The target is an N-acetylmuramoyl-L-alanine amidase from Bacteroidales.

Target sequence: MRPTDIRYIVVHCSATRASQSYSPEALERDHRARGFRSAGYHFYIRRSGAIIPLRPLEQIGAHARGYNRSSYGVCYEGGLDEAGRPADTRTAEQRTALRQLLEHLHTLAPQATILGHRDLSPDRNGDGRITPDEWIKLCPCFDAQREYHDISISPISHATE

Starting nanobody, numbered sequentially along the chain: DVQLVESGGGLVQAGGSLRLSCAASGFIFFLYNMYWGRQAPGKGREWVSGINQSGSRTAYASSVKGRFTISRDNAKNTLYLQMNNLKPEDTALYYCARALGGELVRSVDDFDHWGQGTQVTVSS

The two are predicted to dock like this:
Amino acid sequence: MRPTDIRYIVVHCSATRASQSYSPEALERDHRARGFRSAGYHFYIRRSGAIIPLRPLEQIGAHARGYNRSSYGVCYEGGLDEAGRPADTRTAEQRTALRQLLEHLHTLAPQATILGHRDLSPDRNGDGRITPDEWIKLCPCFDAQREYHDISISPISHATE
Amino acid sequence: DVQLVESGGGLVQAGGSLRLSCAASGFIFFLYNMYWGRQAPGKGREWVSGINQSGSRTAYASSVKGRFTISRDNAKNTLYLQMNNLKPEDTALYYCARALGGELVRSVDDFDHWGQGTQVTVSS
């Protein structure tokens, strides 16, 4: 993929609880077990805020069916409360790291819109609602499109450092 | 081209202080854990200190703990080492280095890139 091919930067969560550690190695292993060549995301953000590069940006991801050829995939560790219910579990460190990474990716692809995975889900039942019992309709368990709207509409283009 | 350019070395009396800087370019600085290593005359490379991507976690070799402080400025793509209470045994070529990953590495063999270094000489 070239940066000019990118239309979306898609935010995901790992669907794990705060008490659950989901290492980059485990994520890679699980994606390979599903038949993927490697992890389907381009970046993974640990609860500590550590930004882990996964699939190179020039490679097509495996994170959003129908959008992989035109998007970057960013996943944060979390998305479930301790009862296993969908929740915004982002740590302060993850919020900072997400914003910094999304700003950088948007400078590479200024035409891209930052969305949550759920914002790509078509309304399959035609009622204009995303049902809460489908994970793709809840991921990333916060409103990424609204939170990062300021980045999405930024016209700023800077030289890469 | 990945570049790491150290500065701030020099000659200092024992008990003195120096502040080293490392200017980074050619890569996305905030994606890397950053490190200082050193090489004394006639010795192998020694791991000195490390700092994670955000700067929230640091680590030090026992020989420098309490005297050296690693820091980073991600807006300026710059790594620092504040060296206080310098001793003659701190005399070395000091170089900055990087490595990918979430956890700090503790061996110079795990660095994927390093600079040419800046000489620090501590006179007795």

Every structure and change in binding described here is a computational prediction, not an experimental observation.

The first candidate is I28W/F30P/L31N, all in the binder's CDR1. I28 rests on target H104, F30 lies against target I51, Q100, L101 and H104, and L31 meets target F43 and I51. If these replacements go ahead, the parent sequence is predicted to remain by far the better binder. The variant cannot be placed reliably, perhaps because proline and asparagine give up too much hydrophobic surface.

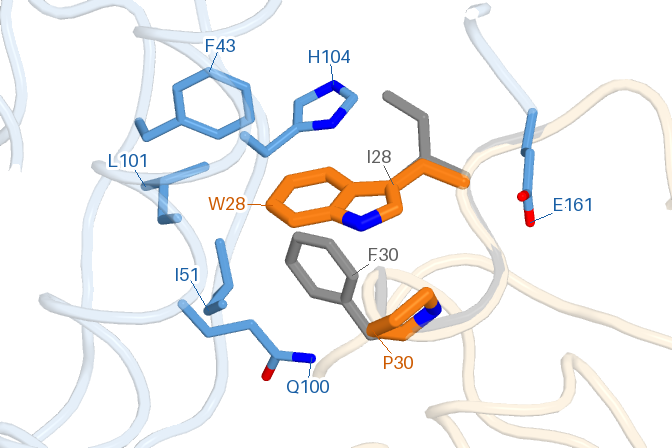
I28W and F30P laid onto the parent pose, with old side chains gray, new ones orange, and target residues including F43, I51 and H104 blue. These views use one predicted model apiece and draw its polar contacts as dashes; the text goes by what most predictions agree on, which may be fewer bonds.

I28N/F30T/Q53V changes two of the same residues along with Q53 in CDR2, which touches target A50 and I51 and hydrogen-bonds to the I51 backbone. All told, this variant is modelled to bind much more weakly. No clear binding mode emerges. Valine's side chain cannot make that hydrogen bond, and small polar residues probably suit the CDR1 site poorly.

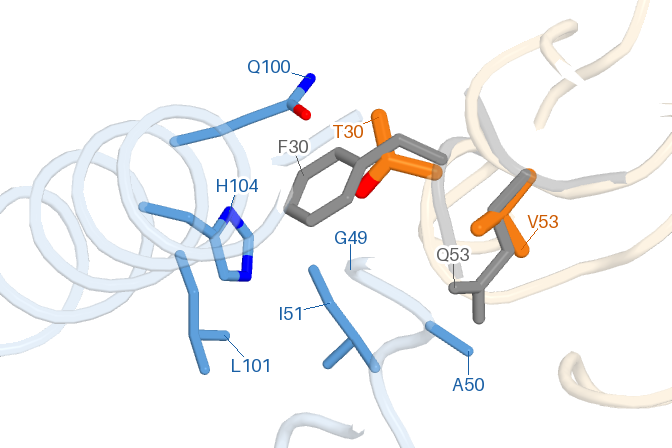
F30T and Q53V on the parent pose, near target A50, I51, L101 and H104.

R57S/L100F/G101S alters CDR2 and CDR3. Binder R57 has no lasting contact, L100 leans on target P53, and G101 grazes target I52. The variant loses a great deal of predicted affinity. Its placement is uncertain, and the old contacts do not reveal which replacement is responsible.

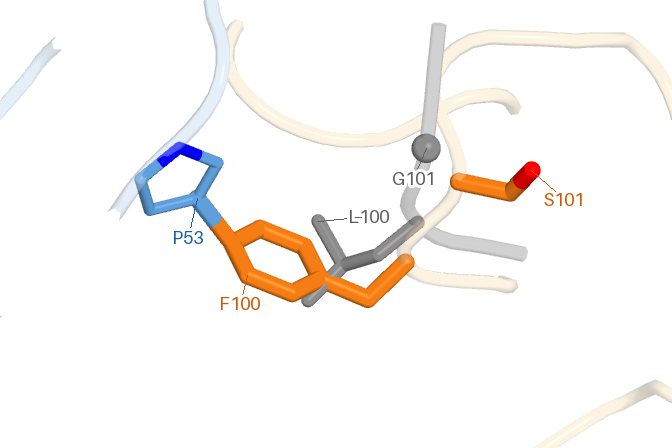
L100F and G101S beside target P53.

I28L/L100M exchanges the hydrophobic side chains facing target H104 and P53 for others of similar size. With this pair, the parent sequence is expected to stay well ahead as a binder. The variant finds no convincing pose, which suggests that shape matters beyond hydrophobicity at one or both positions.

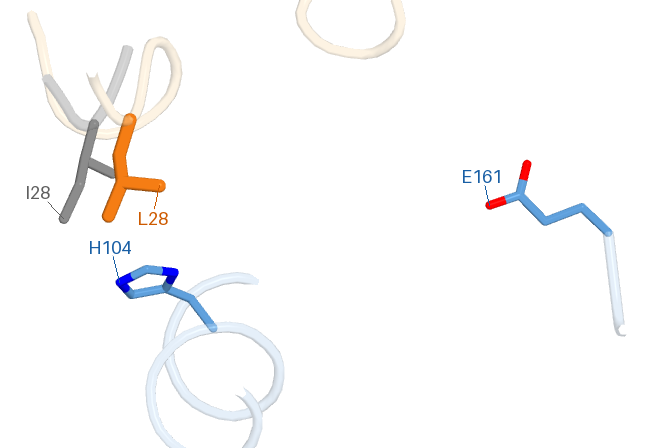
I28L beside target H104 and E161.

F27N/F30V/Q53I replaces binder F27, which has no steady partner, together with the F30 ring on the target helix and the Q53 amide at target I51. Overall, computed binding is far weaker. There is no dependable pose to inspect, but losing the ring and the amide could cost both packing and a hydrogen bond.

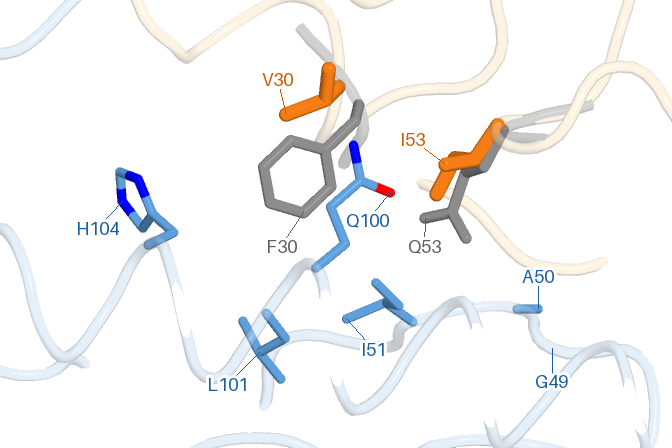
F30V and Q53I on the parent pose, near target I51, Q100, L101 and H104.

I28P/L100P puts prolines where the binder meets target H104 and P53. The variant gains substantially in predicted affinity and becomes the parent sequence. Each proline keeps its predecessor's partner, while binder Q53 loses touch with target A50, so the contacts do not explain the gain. Proline restricts the backbone and may hold one or both loops in a suitable shape.

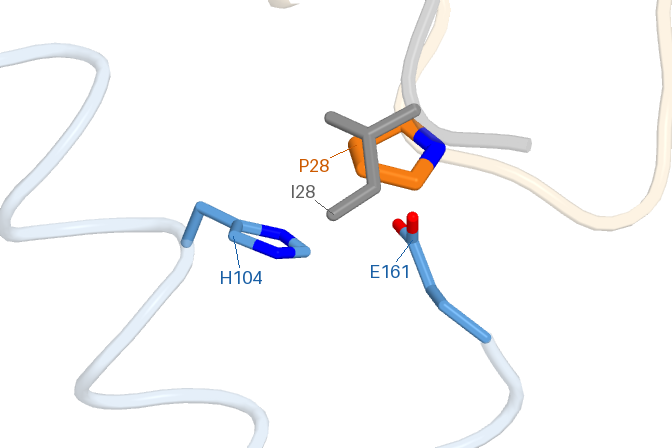
I28P beside target H104 and E161.

P28H/F30T/L31W reworks the CDR1 residues covering target F43, I51 and the helix around H104. If it is adopted, the parent sequence is predicted to be much the stronger binder. The variant has no well-defined position on the target. A lost proline, a lost ring at 30 and added bulk at 31 are all plausible causes.

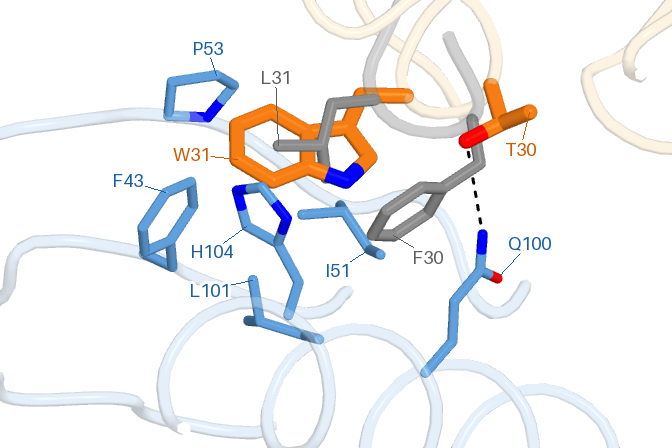
L31W and F30T near target F43, I51, P53 and H104.

In G26T/P28L/Q53I, the outgoing glycine only brushes target E161, the proline sits on target H104, and the glutamine touches and hydrogen-bonds to target I51. Taken together, these replacements weaken modelled binding sharply. No reliable complex results, possibly because CDR1 changes shape just as CDR2 loses its polar anchor.

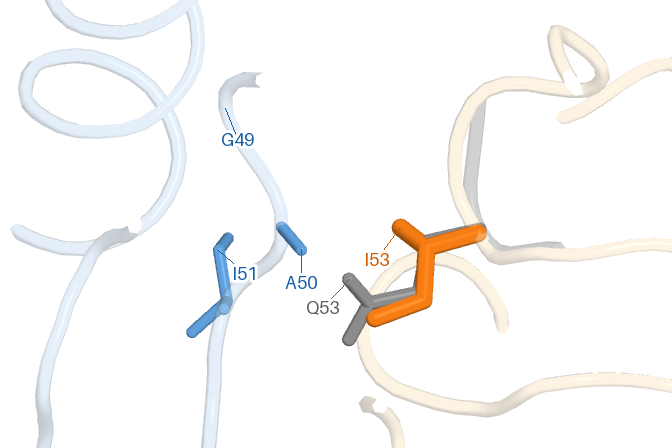
Q53I on the parent pose, beside target G49, A50 and I51.

Q53W changes only the binder glutamine that bonds to the backbone of target I51. Predicted affinity falls steeply. The pose is unresolved, but this single replacement shows that the position matters. A bulky indole probably cannot approach the target strand as a slender amide does.

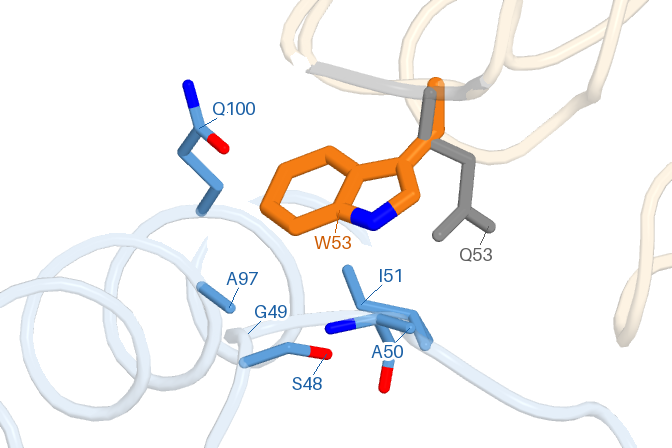
Q53W on the parent pose, near target G49, A50, I51 and Q100.

F27Y/P28L/F30M alters binder F27, just within reach of target E161, and the P28 and F30 pair that share target H104. Should these go in, the parent sequence is computed to bind far better. The variant settles on no trustworthy orientation. Leucine and methionine are hydrophobic, but may be too flexible to stand in for rings.

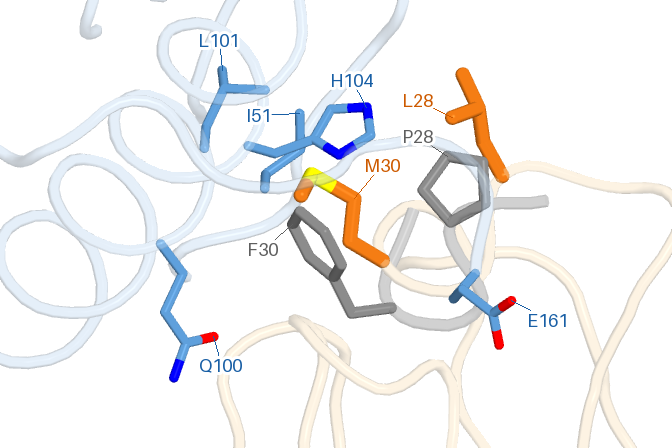
F30M and P28L near target I51, Q100, L101 and H104.

L31A trims the binder side chain lying against target F43 and I51 to a methyl group. All told, the variant is predicted to bind more strongly, and it becomes the parent sequence. A31 still touches target I51, and the pose shifts. Binder P28 now also reaches target F43 and L101, and the F27 backbone hydrogen-bonds to target H104. Binder Q53 keeps its hydrogen bond but no longer packs against target I51. The leucine may have been propping CDR1 away from a closer fit.

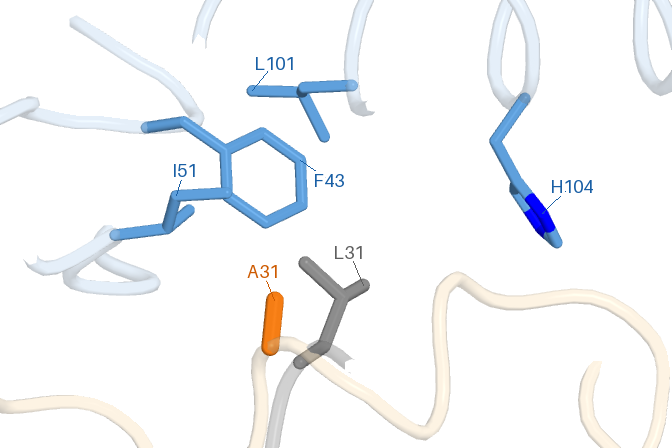
L31A near target F43, I51, L101 and H104.

P28T/Y32G replaces the proline nestled among target F43, L101 and H104, and the tyrosine spanning target F43 and P53. The variant loses much of its computed affinity. It cannot be positioned with confidence, and a likely cost is that both residues covering target F43 change at once.

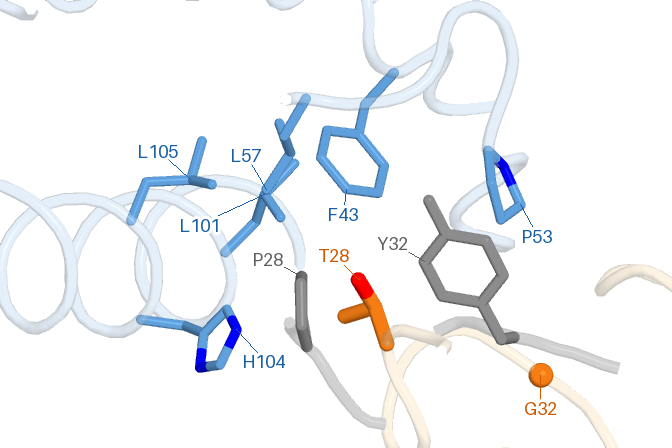
P28T and Y32G near target F43, P53, L101 and H104.

F30T/A31Y/H113Q involves binder F30, now on target Q100, L101 and H104, A31 on target I51, and H113, a CDR3 residue without a stable contact. If these go ahead, the parent sequence is expected to be the better binder by a wide margin. No firm pose is found. Threonine may leave the helix poorly covered, while tyrosine restores bulk where trimming helped.

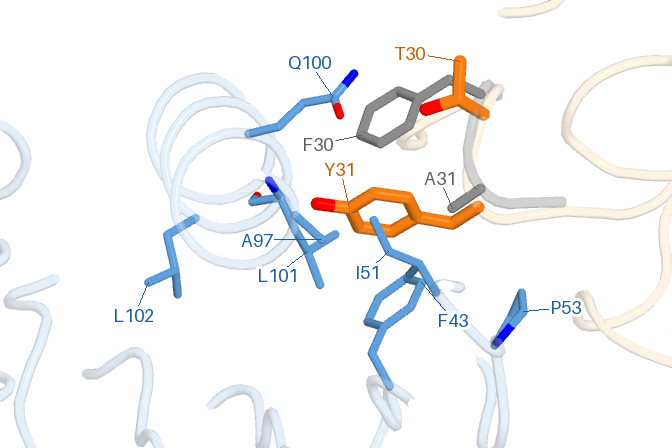
A31Y and F30T on the parent pose, near target F43, I51, Q100 and L101.

P28V puts a small branched side chain where proline meets target F43, L101 and H104. On balance, the variant binds more weakly in the model. Valine keeps those partners, but the bond from the binder's F27 backbone to target H104 disappears, as does the contact of Y32 with target F43. Proline thus seems to help position its neighbours.

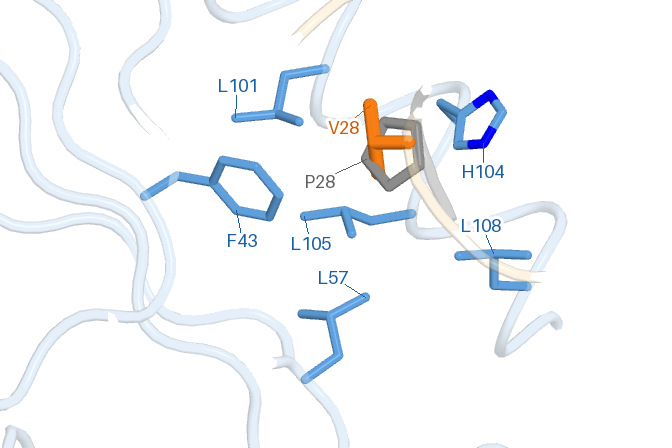
P28V among target F43, L101, H104 and L105.

F27N/F30T removes two binder rings, that of F27, whose backbone bonds to target H104, and that of F30, which lies along the same helix. Predicted affinity drops heavily, and the binding mode becomes unclear. F30T is the likelier cause, since F27 engages through its backbone, though this candidate cannot separate them.

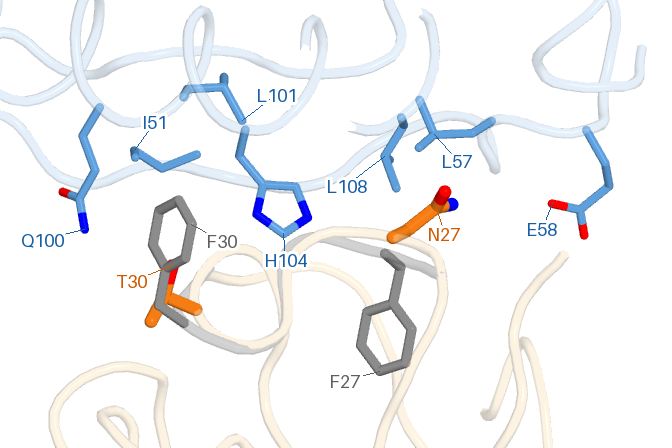
F30T and F27N on the parent pose, near target I51, Q100, L101 and H104.

P28L, on its own, lengthens the side chain facing target F43, L101 and H104. With this replacement, the parent sequence is predicted to remain far the better binder. No credible pose remains. Leucine presumably frees the backbone as valine does, while adding bulk that is harder to accommodate.

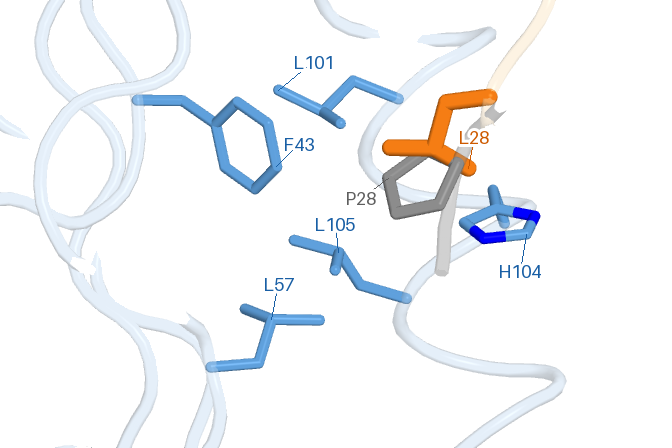
P28L among target F43, L57, L101 and H104.

P28L/Q53Y pairs that replacement with a tyrosine in place of the glutamine bonded to target I51. Altogether, the variant is modelled to bind far more weakly. Its orientation is again undetermined. P28L alone is enough for such a loss, so we learn only that tyrosine does not rescue it.

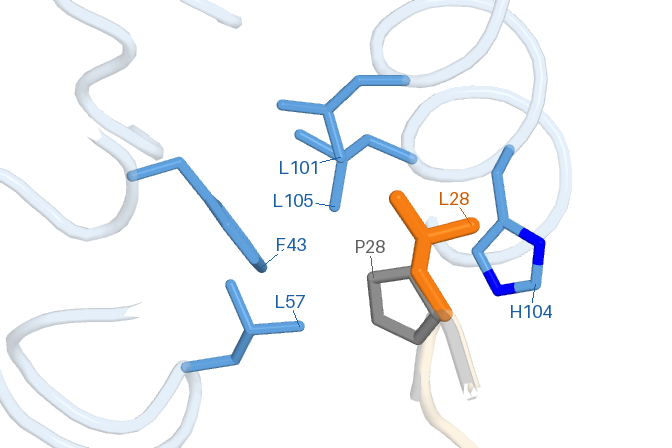
P28L on the parent pose, near target F43, L101 and H104.

S54D/P100L/D110S returns leucine to CDR3, where P100 now touches target L54, and changes binder S54 and D110, neither in steady contact. The variant gains predicted affinity and is carried forward. L100 stretches along target P53, L54, R55 and P56, while D54 and S110 still lack stable partners. The broader packing is the likeliest explanation, although no candidate isolates it.

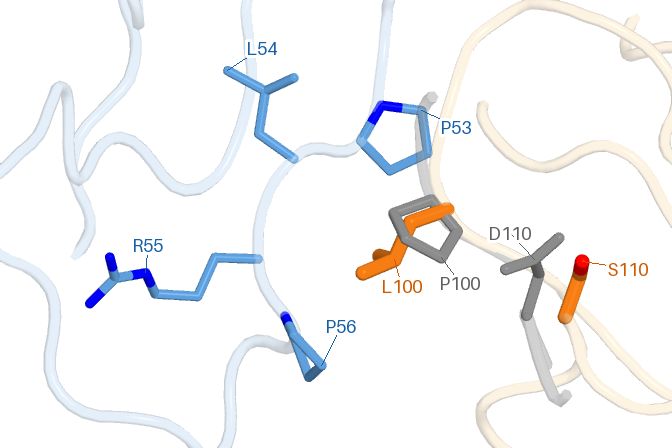
P100L and D110S with target P53, L54, R55 and P56.

This is the top-ranked design of the series, predicted to bind far better than the start, from which it differs by I28P/L31A/S54D/D110S.

Its sequence is: DVQLVESGGGLVQAGGSLRLSCAASGFPFFAYNMYWGRQAPGKGREWVSGINQDGSRTAYASSVKGRFTISRDNAKNTLYLQMNNLKPEDTALYYCARALGGELVRSVDSFDHWGQGTQVTVSS

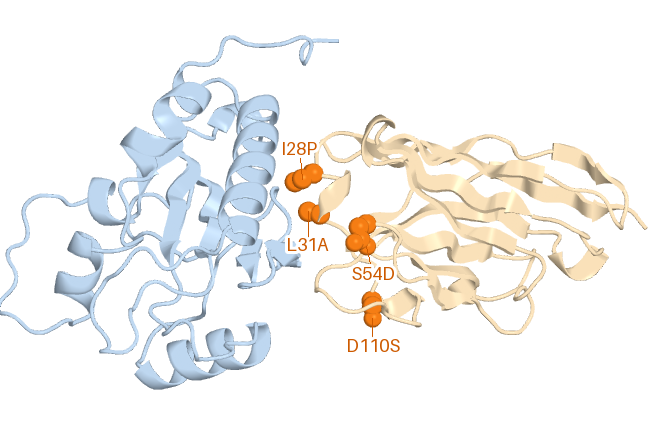
The whole final complex, with the target pale blue, the binder pale orange, and side chains that differ from the start as orange spheres.

The predictions favor a binder whose CDR1 fits closely against target F43, I51 and the helix carrying Q100, L101 and H104. That means proline at binder position 28, a small residue such as alanine at 31, and a backbone at 27 placed to bond with target H104. The aromatic rings of binder F30 and Y32 look worth keeping, though neither is replaced alone. In CDR2, glutamine at 53 supplies the hydrogen bond to the target's I51 backbone.

In CDR3, the preferred design lays L100 along target residues 53 to 56, makes a backbone-to-backbone hydrogen bond from G101 to target P53, and pairs R98 with target E58 in a salt bridge. The predictions argue most directly against valine or leucine at binder position 28, leucine's extra bulk at 31, and tryptophan at 53. Even on this largely hydrophobic site, they favor a compact, well-shaped CDR1 over simply adding nonpolar surface.